Engineer: The target is the molybdopterin synthase sulfur carrier subunit from Planctomycetaceae: MVNVHPELRPFQRPSAMPAPDSIRPVPVDVQLFALAKELTGQALIQVAVTGEPVTIGSLRKSLVLQFPQLAPLEKRLLFAVGTQYATDDTVIDGRQSVACFPPVSGG

The starting minibinder is: SDPIVKFLIKLIKDSPDDPALIIYILRMVKGNKKKAKKVAKEYKKALKKSKLSPRRKRNLLRKVDQELKKIMAQ

Structure prediction before any mutation:
């Protein structure tokens, strides 16, 4: 019943077919400090981030996926791009340095 | 006062044995010499109260003083 039942067609692996849009991960270098550095055991990490555009919000999600030790802090992690404080809407292109800070005591 | 500066001061007080952190924070505020002096002053207070060895405190103080000098000279 090949012609009548599409689910019986051979599965084609998508390895040779590019994504319909340019969804390539952007490597973002992130410097970790204090508790964030302690939890990961690393001061400088590289995070593969997807998104159109790539934002600090996208980085937050990708960071926790790739470094699950940070999951308890996810919503409270704070970011700077270069030397400027950033929000989740801040667009990044992978050429800027990014810093990630844990929350402070009491907040 | 500036809520971002208050947060940054709390952060360095929570983690006085992180030289990369204090240097990064000084650079974030380098456009304002008064804020940079305040950040450095508060860090030095926290460092003096810490349980770090005298050698470690001296090394951290040297790094902070070097960075503050660069800021004050601009």
């Amino acid at each position: 019943m090949v012609n009548v039942h599409p689910e019986l067609r051979p599965f084609q692996r998508p390895s040779a077919m590019p994504a319909p849009d340019s969804i390539r991960p952007v490597p973002v270098d992130v410097q970790l400090f204090a508790l964030a550095k302690e939890l990961t055991g690393q001061a400088l990490i590289q995070v593969a981030v997807t998104g159109e555009p790539v934002t600090i919000g996208s980085l937050r999600k990708s960071l926790v996926l790739q470094f699950p030790q940070l999951a308890p802090l996810e919503k409270r992690l704070l970011f700077a791009v270069g030397t400027q404080y950033a929000t989740d809407d801040t667009v990044i292109d992978g050429r800027q340095s990014v810093a990630c800070f844990p929350p402070v005591s009491g907040g | 006062s500036d809520p971002i500066v208050k947060f940054l001061i709390k952060l360095i007080k929570d983690s006085p044995d992180d030289p990369a952190l204090i240097i990064y924070i000084l650079r974030m505020v380098k456009g304002n010499k008064k804020k940079a002096k305040k950040v450095a002053k508060e860090y030095k207070k926290a460092l003096k109260k810490s349980k770090l060895s005298p050698r470690r405190k001296r090394n951290l103080l040297r790094k902070v003083d070097q960075e503050l000098k660069k800021i004050m000279a601009q």

Analyst: All structures and effects on binding here are computed predictions, untested by experiment.

Engineer: Do K10R and D18V together hurt the binder's binding?

Analyst: Yes, predicted binding suffers badly. The binder's K10 rests against target V104, while its loop residue D18 hydrogen-bonds to the backbone of target A34 and forms a salt bridge with target K37. The mutant has no reliable placement. Valine can make neither polar interaction, a plausible cause, though R10 may contribute.

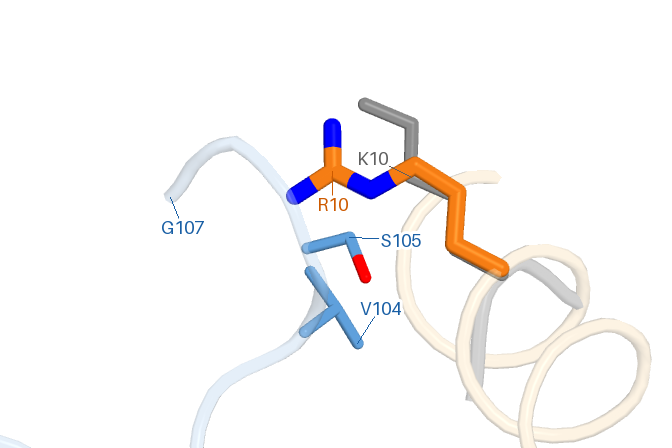
Binder edit K10R, overlaid on the earlier pose near target V104 and S105, with the old side chain gray, the new one orange and target residues blue. In every panel, a dashed line is a polar contact in that particular model; the description keeps to bonds found in a majority of the models.

Engineer: Suppose L21I and M28S were present. Would the starting design become a poorer binder?

Analyst: Yes, a far poorer one is predicted, with no convincing bound arrangement. In the binder's second helix, L21 lies against target F33 and F101, and M28 against target A80, T83 and F101. Isoleucine branches closer to the backbone and serine is small and polar, so either might disturb this packing.

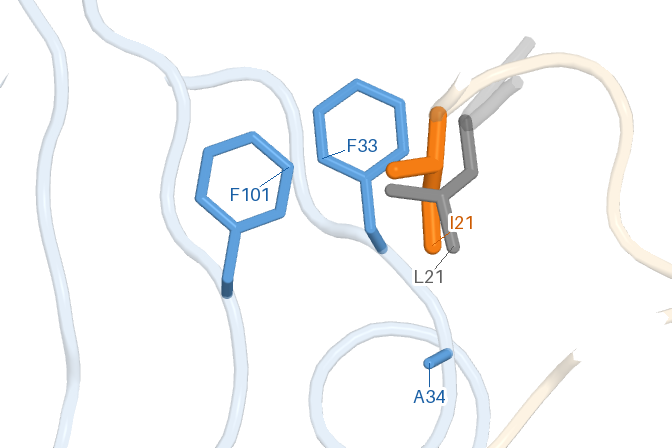
Binder edit L21I beside target F33, A34 and F101.

Engineer: Does F7Y render the binder less effective?

Analyst: No, it is predicted to be far more effective, and becomes the running best. In the binder's first helix, F7 touches target L78 and V104. Tyrosine packs against target L78 and P103 and hydrogen-bonds to the backbone of P102. The added hydroxyl probably anchors the ring while preserving its hydrophobic contact.

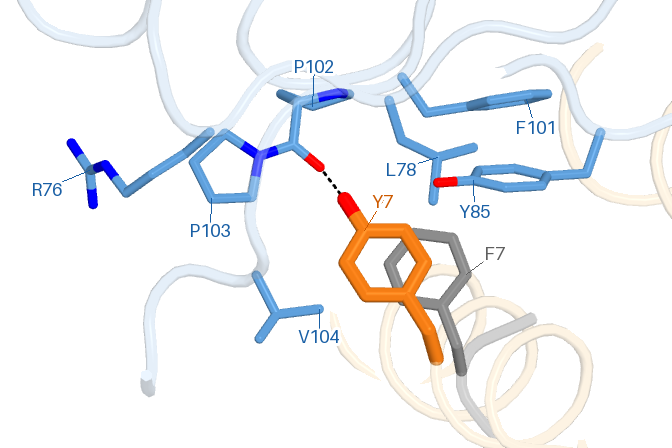
Binder edit F7Y among target L78, P102, P103 and V104.

Engineer: Would swapping the running best for its I22A and Y24F mutant improve our hit?

Analyst: No, the prediction is a setback. Binder F24 still meets target F33, A99 and F101 but loses tyrosine's hydrogen bond to the backbone of target G82. Binder M28 also loses target A80 and F101, although the first helix gains contacts. Binder position 22 has no lasting contact either way, but alanine might weaken the fold. Either edit could be responsible.

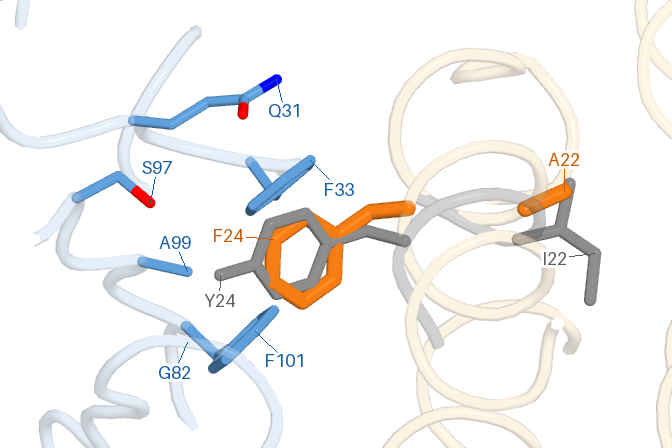
Binder edits Y24F and I22A, with target F33, G82, A99 and F101.

Engineer: Does pairing A20D with M28A improve binding, or is it a liability?

Analyst: It improves predicted binding, and both edits join Y7 in the running best. Binder D20 keeps alanine's contact with target F33 and adds a salt bridge to target K37. Binder A28 retains only target T83, giving up A80 and F101, while binder L8 now reaches target F101 and binder L11 reaches target A34. Charge pairing, closer seating or both may explain the gain.

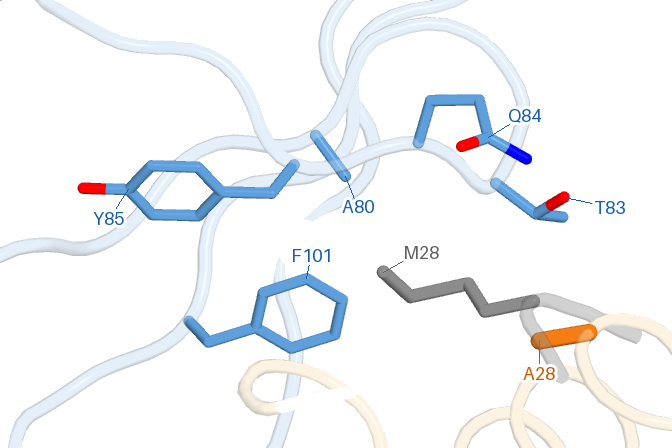
Binder edit M28A near target A80, T83 and F101.

Engineer: Do D18W and Y24I hurt binding?

Analyst: Yes, severely in the prediction, which leaves the complex uncertain. Tryptophan lacks the carboxylate that binder D18 offers target A34 and K37. Isoleucine lacks both the ring that binder Y24 lays against target F33, T83, A99 and F101 and the hydroxyl that reaches G82. Both losses could matter.

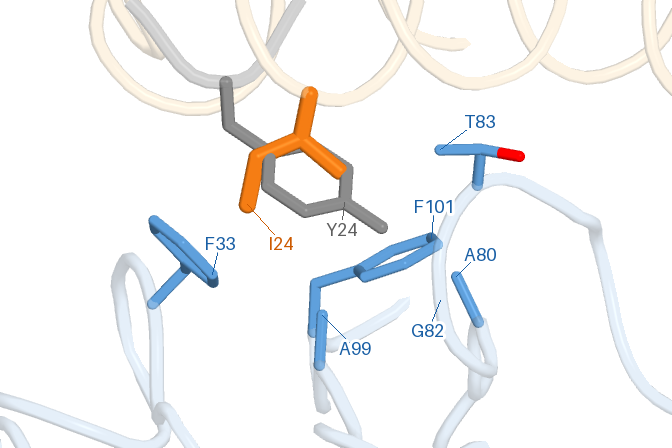
Binder edit Y24I facing target F33, G82, A99 and F101.

Engineer: Suppose the binder carried L8A and D18H. Would it bind more poorly?

Analyst: Yes, much more poorly by prediction, with no dependable pose. Alanine is probably too short to preserve binder L8's contact with target F101, and histidine removes binder D18's negative charge beside target K37. Every mutant replacing D18 so far fares badly, but each carries another edit, so its importance is an inference.

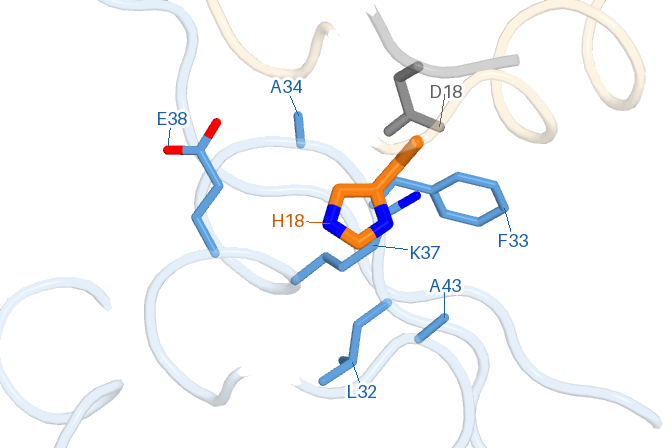
Binder edit D18H, overlaid on the earlier pose near target A34 and K37.

Engineer: Does L8Y alone make the binder less effective?

Analyst: Yes, it is expected to be far less effective. Binder L8 touches target F101, whereas tyrosine finds no stable partner. Binder Y7 picks up target F101 but loses P103 and its hydrogen bond to the V104 backbone, and binder L11 loses target A34. The larger ring seems to fit poorly and unsettle its neighbors.

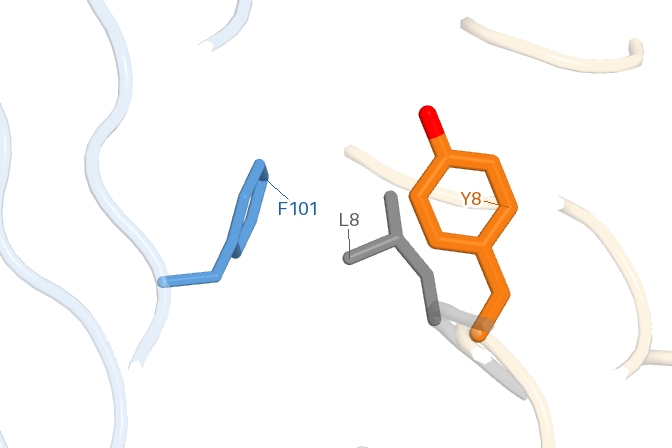
Binder edit L8Y beside target F101.

Engineer: Would trading the running best for the K34R mutant improve our hit?

Analyst: No, it is predicted to be a lateral change, so K34 stays. This position in the binder's third helix makes no sustained target contact with either side chain, and both carry a positive charge, which probably explains the indifference.

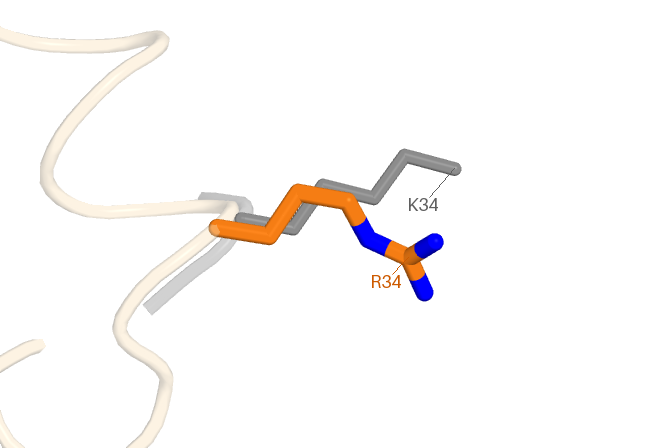
Binder edit K34R, with no target residue near enough to draw.

Engineer: Do L21H and Y24H improve binding, or are they a liability?

Analyst: They are a major predicted liability, leaving no trustworthy placement. Binder L21 and Y24 both cover target F33 and F101. Histidine is more polar than leucine and smaller than tyrosine, so the pair likely makes a poor cover for these aromatic rings. Their separate effects are unknown.

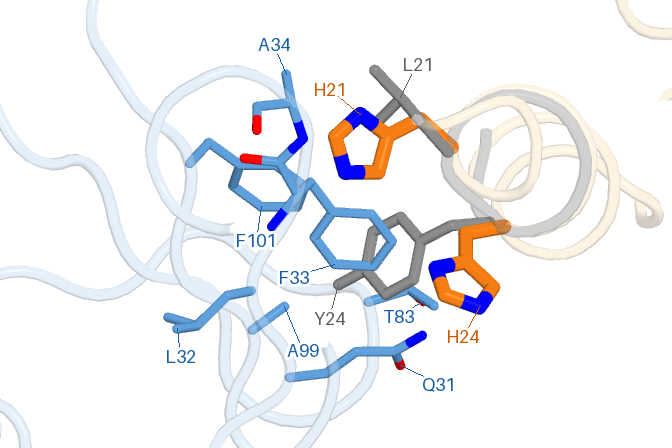
Binder edits L21H and Y24H, overlaid on the earlier pose by target F33, A99 and F101.

Engineer: Does D14E hurt the binder's binding?

Analyst: No, predicted binding is essentially unchanged, and D14 stays. Binder D14 touches target V104 and hydrogen-bonds to S105. The longer glutamate keeps those interactions, packs against target S105 and bonds to the backbones of S105 and G106. The extra contacts bring no clear benefit, perhaps because a more flexible side chain costs more to hold still.

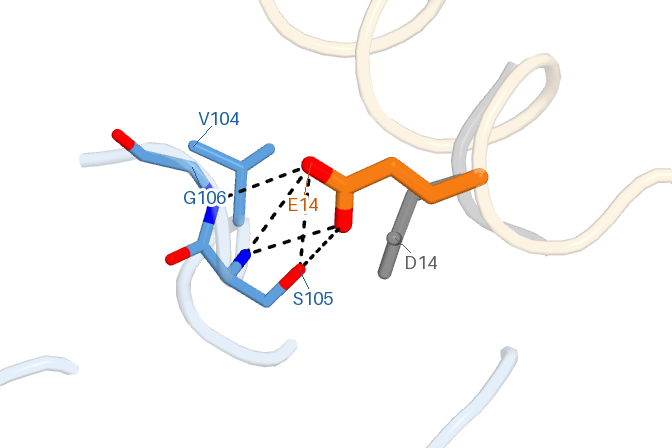
Binder edit D14E alongside target V104, S105 and G106.

Engineer: Suppose Y24F were present by itself. Would this become a poorer binder?

Analyst: No, it is modeled as about as good, and Y24 stays. The binder's ring still meets target F33, T83, A99 and F101, so the lost bond to target G82 appears dispensable. That casts suspicion on I22A in the earlier pairing, although the binder then lacked D20 and A28.

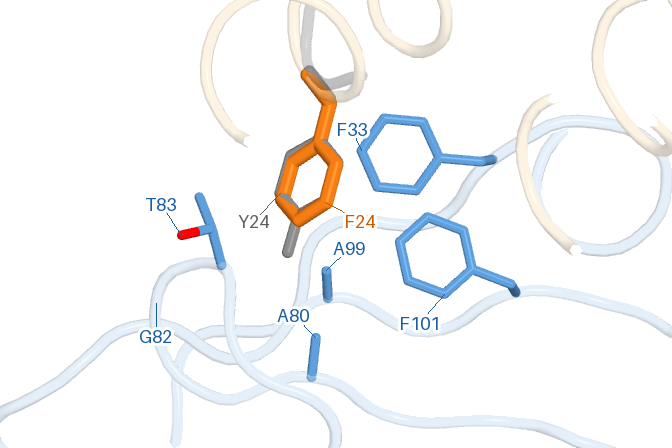
Binder edit Y24F among target F33, G82, T83, A99 and F101.

Engineer: Do I4F and E42I render the binder less effective?

Analyst: No, more effective by prediction, and both enter the running best. Binder I4 touches target L78 and Y85; phenylalanine keeps Y85 and exchanges L78 for A80 and F101. Binder Y24 also gains packing against target G82. Binder position 42 has no persistent target contact before or after, so the new aromatic packing is the likelier explanation, but neither edit is isolated.

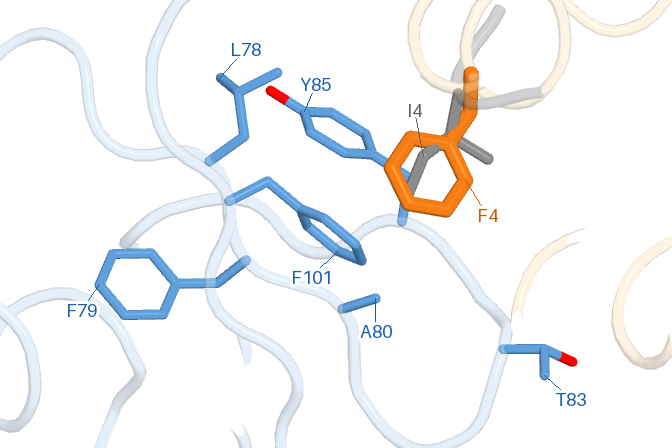
Binder edit I4F near target L78, A80, Y85 and F101.

Engineer: Would moving to a mutant with D14E and K51N improve our hit?

Analyst: No, the computed result is a sideways move, and neither edit is kept. Binder E14 preserves the hydrogen bonds to target S105 and adds packing against V104 and S105, while binder K10 loses target V104, possibly an even exchange. Binder loop position 51 has no regular target partner as lysine or asparagine.

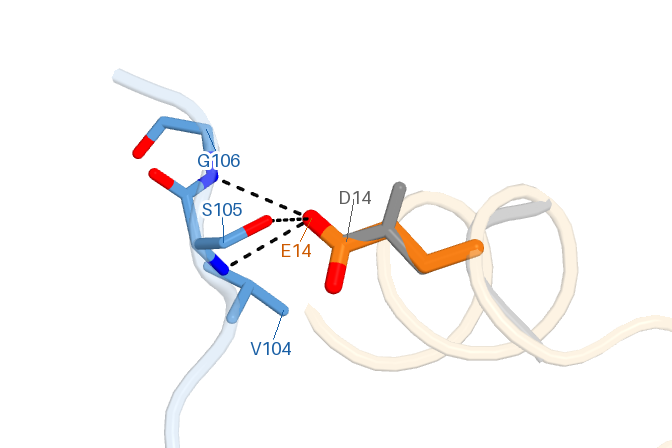
Binder edit D14E next to target V104, S105 and G106.

Engineer: With F4 and I42 in the binder, does Y24F improve binding, or is it a liability?

Analyst: Neither; it is predicted to be neutral, so the running best stands. Phenylalanine keeps the packing against target F33, G82, T83, A99 and F101 and loses only the backbone hydrogen bond to G82. Again the ring appears to matter more than its hydroxyl.

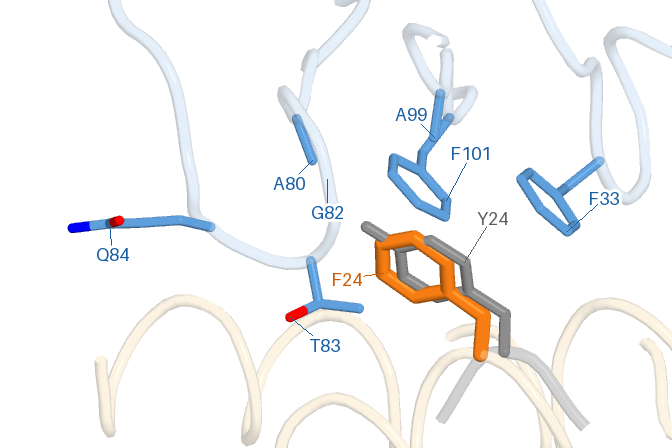
Binder edit Y24F with target F33, G82, T83, A99 and F101.

Engineer: Do F4L and Y7F hurt binding?

Analyst: No, modeled binding is about the same, and the running best is retained. Binder L4 holds target Y85 but loses A80 and F101. Binder F7 keeps target L78 and V104, exchanges P103 for F101, and loses the backbone bonds to P102 and V104. The contacts don't readily explain this, given F7Y's large earlier gain. The hydroxyl's value may depend on the surrounding residues.

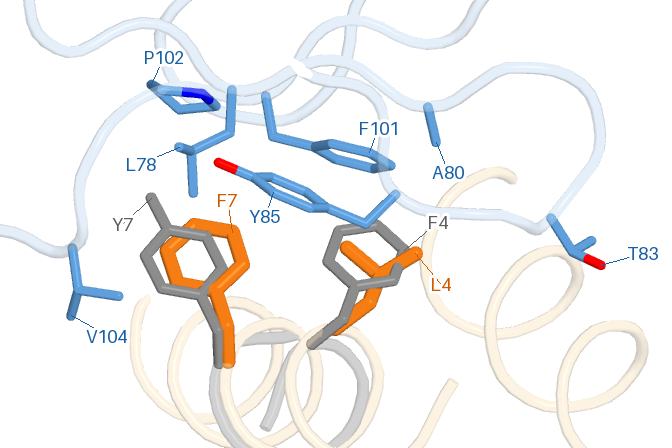
Binder edits F4L and Y7F among target L78, Y85, F101, P102 and V104.

Engineer: Suppose D14I and L21W were present. Would the binder be poorer?

Analyst: Yes, far poorer in the prediction, without a credible bound pose. Isoleucine's side chain cannot replace binder D14's hydrogen bonds to target S105, and tryptophan may be too bulky where binder L21 fits against target F33 and F101. Either could account for the loss.

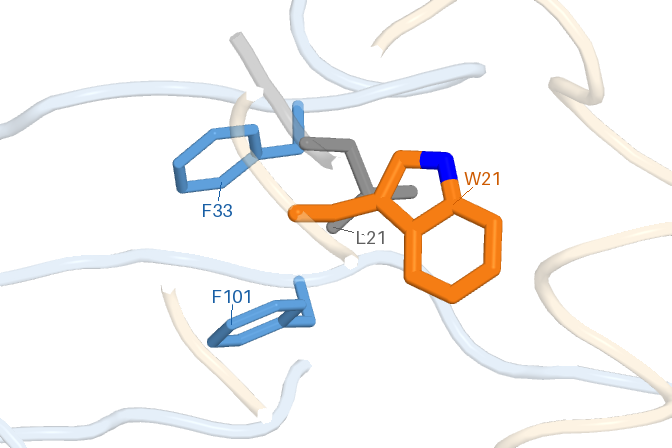
Binder edit L21W against target F33 and F101.

Engineer: Does L21V make the binder less effective?

Analyst: Yes, it is predicted to be less effective and is not kept. Binder L21 spans target F33 and F101, while the shorter valine reaches only F33. Binder Y7 gains target F101, but binder Y24 loses its packing against target G82. This single edit suggests that leucine's reach and shape matter here.

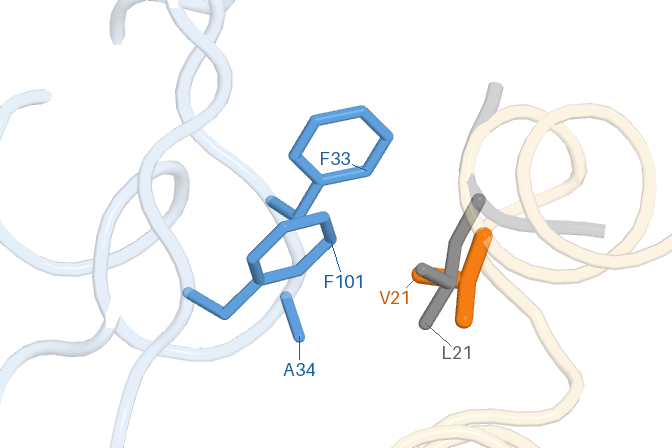
Binder edit L21V near target F33, A34 and F101.

Engineer: Which design is best overall?

Analyst: The one carrying I4F, F7Y, A20D, M28A and E42I, predicted to bind far better than the start and with a confidently modeled interface: SDPFVKYLIKLIKDSPDDPDLIIYILRAVKGNKKKAKKVAKIYKKALKKSKLSPRRKRNLLRKVDQELKKIMAQ

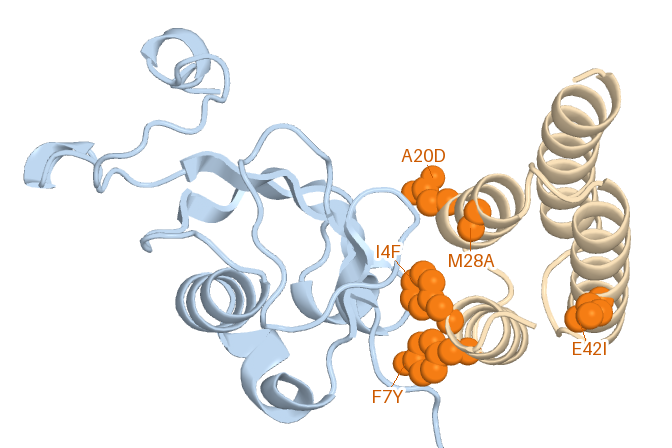
The final complex, with the target pale blue, the binder pale orange and side chains that differ from the start as orange spheres.

Engineer: What does this target want from a binder?

Analyst: The predictions favor a closely fitted hydrophobic cover over target F33 and F101, made by leucines at binder positions 8, 11 and 21 and an aromatic ring at 24, either tyrosine or phenylalanine. Binder F4 and Y7 extend it toward target Y85 and the stretch from P102 to V104, though leucine and phenylalanine together serve about as well in the final background.

Around that core, they favor aspartates at binder positions 18 and 20 facing target K37, either acidic residue at binder position 14 for target S105, and alanine at binder position 28. The support for 18, 20 and 28 comes only from paired edits.

They argue most directly against tyrosine at binder position 8 and valine at 21. Paired edits also warn against removing the binder's acids at 14 or 18, shrinking L8, putting isoleucine, histidine or tryptophan at 21, or replacing Y24 with isoleucine or histidine.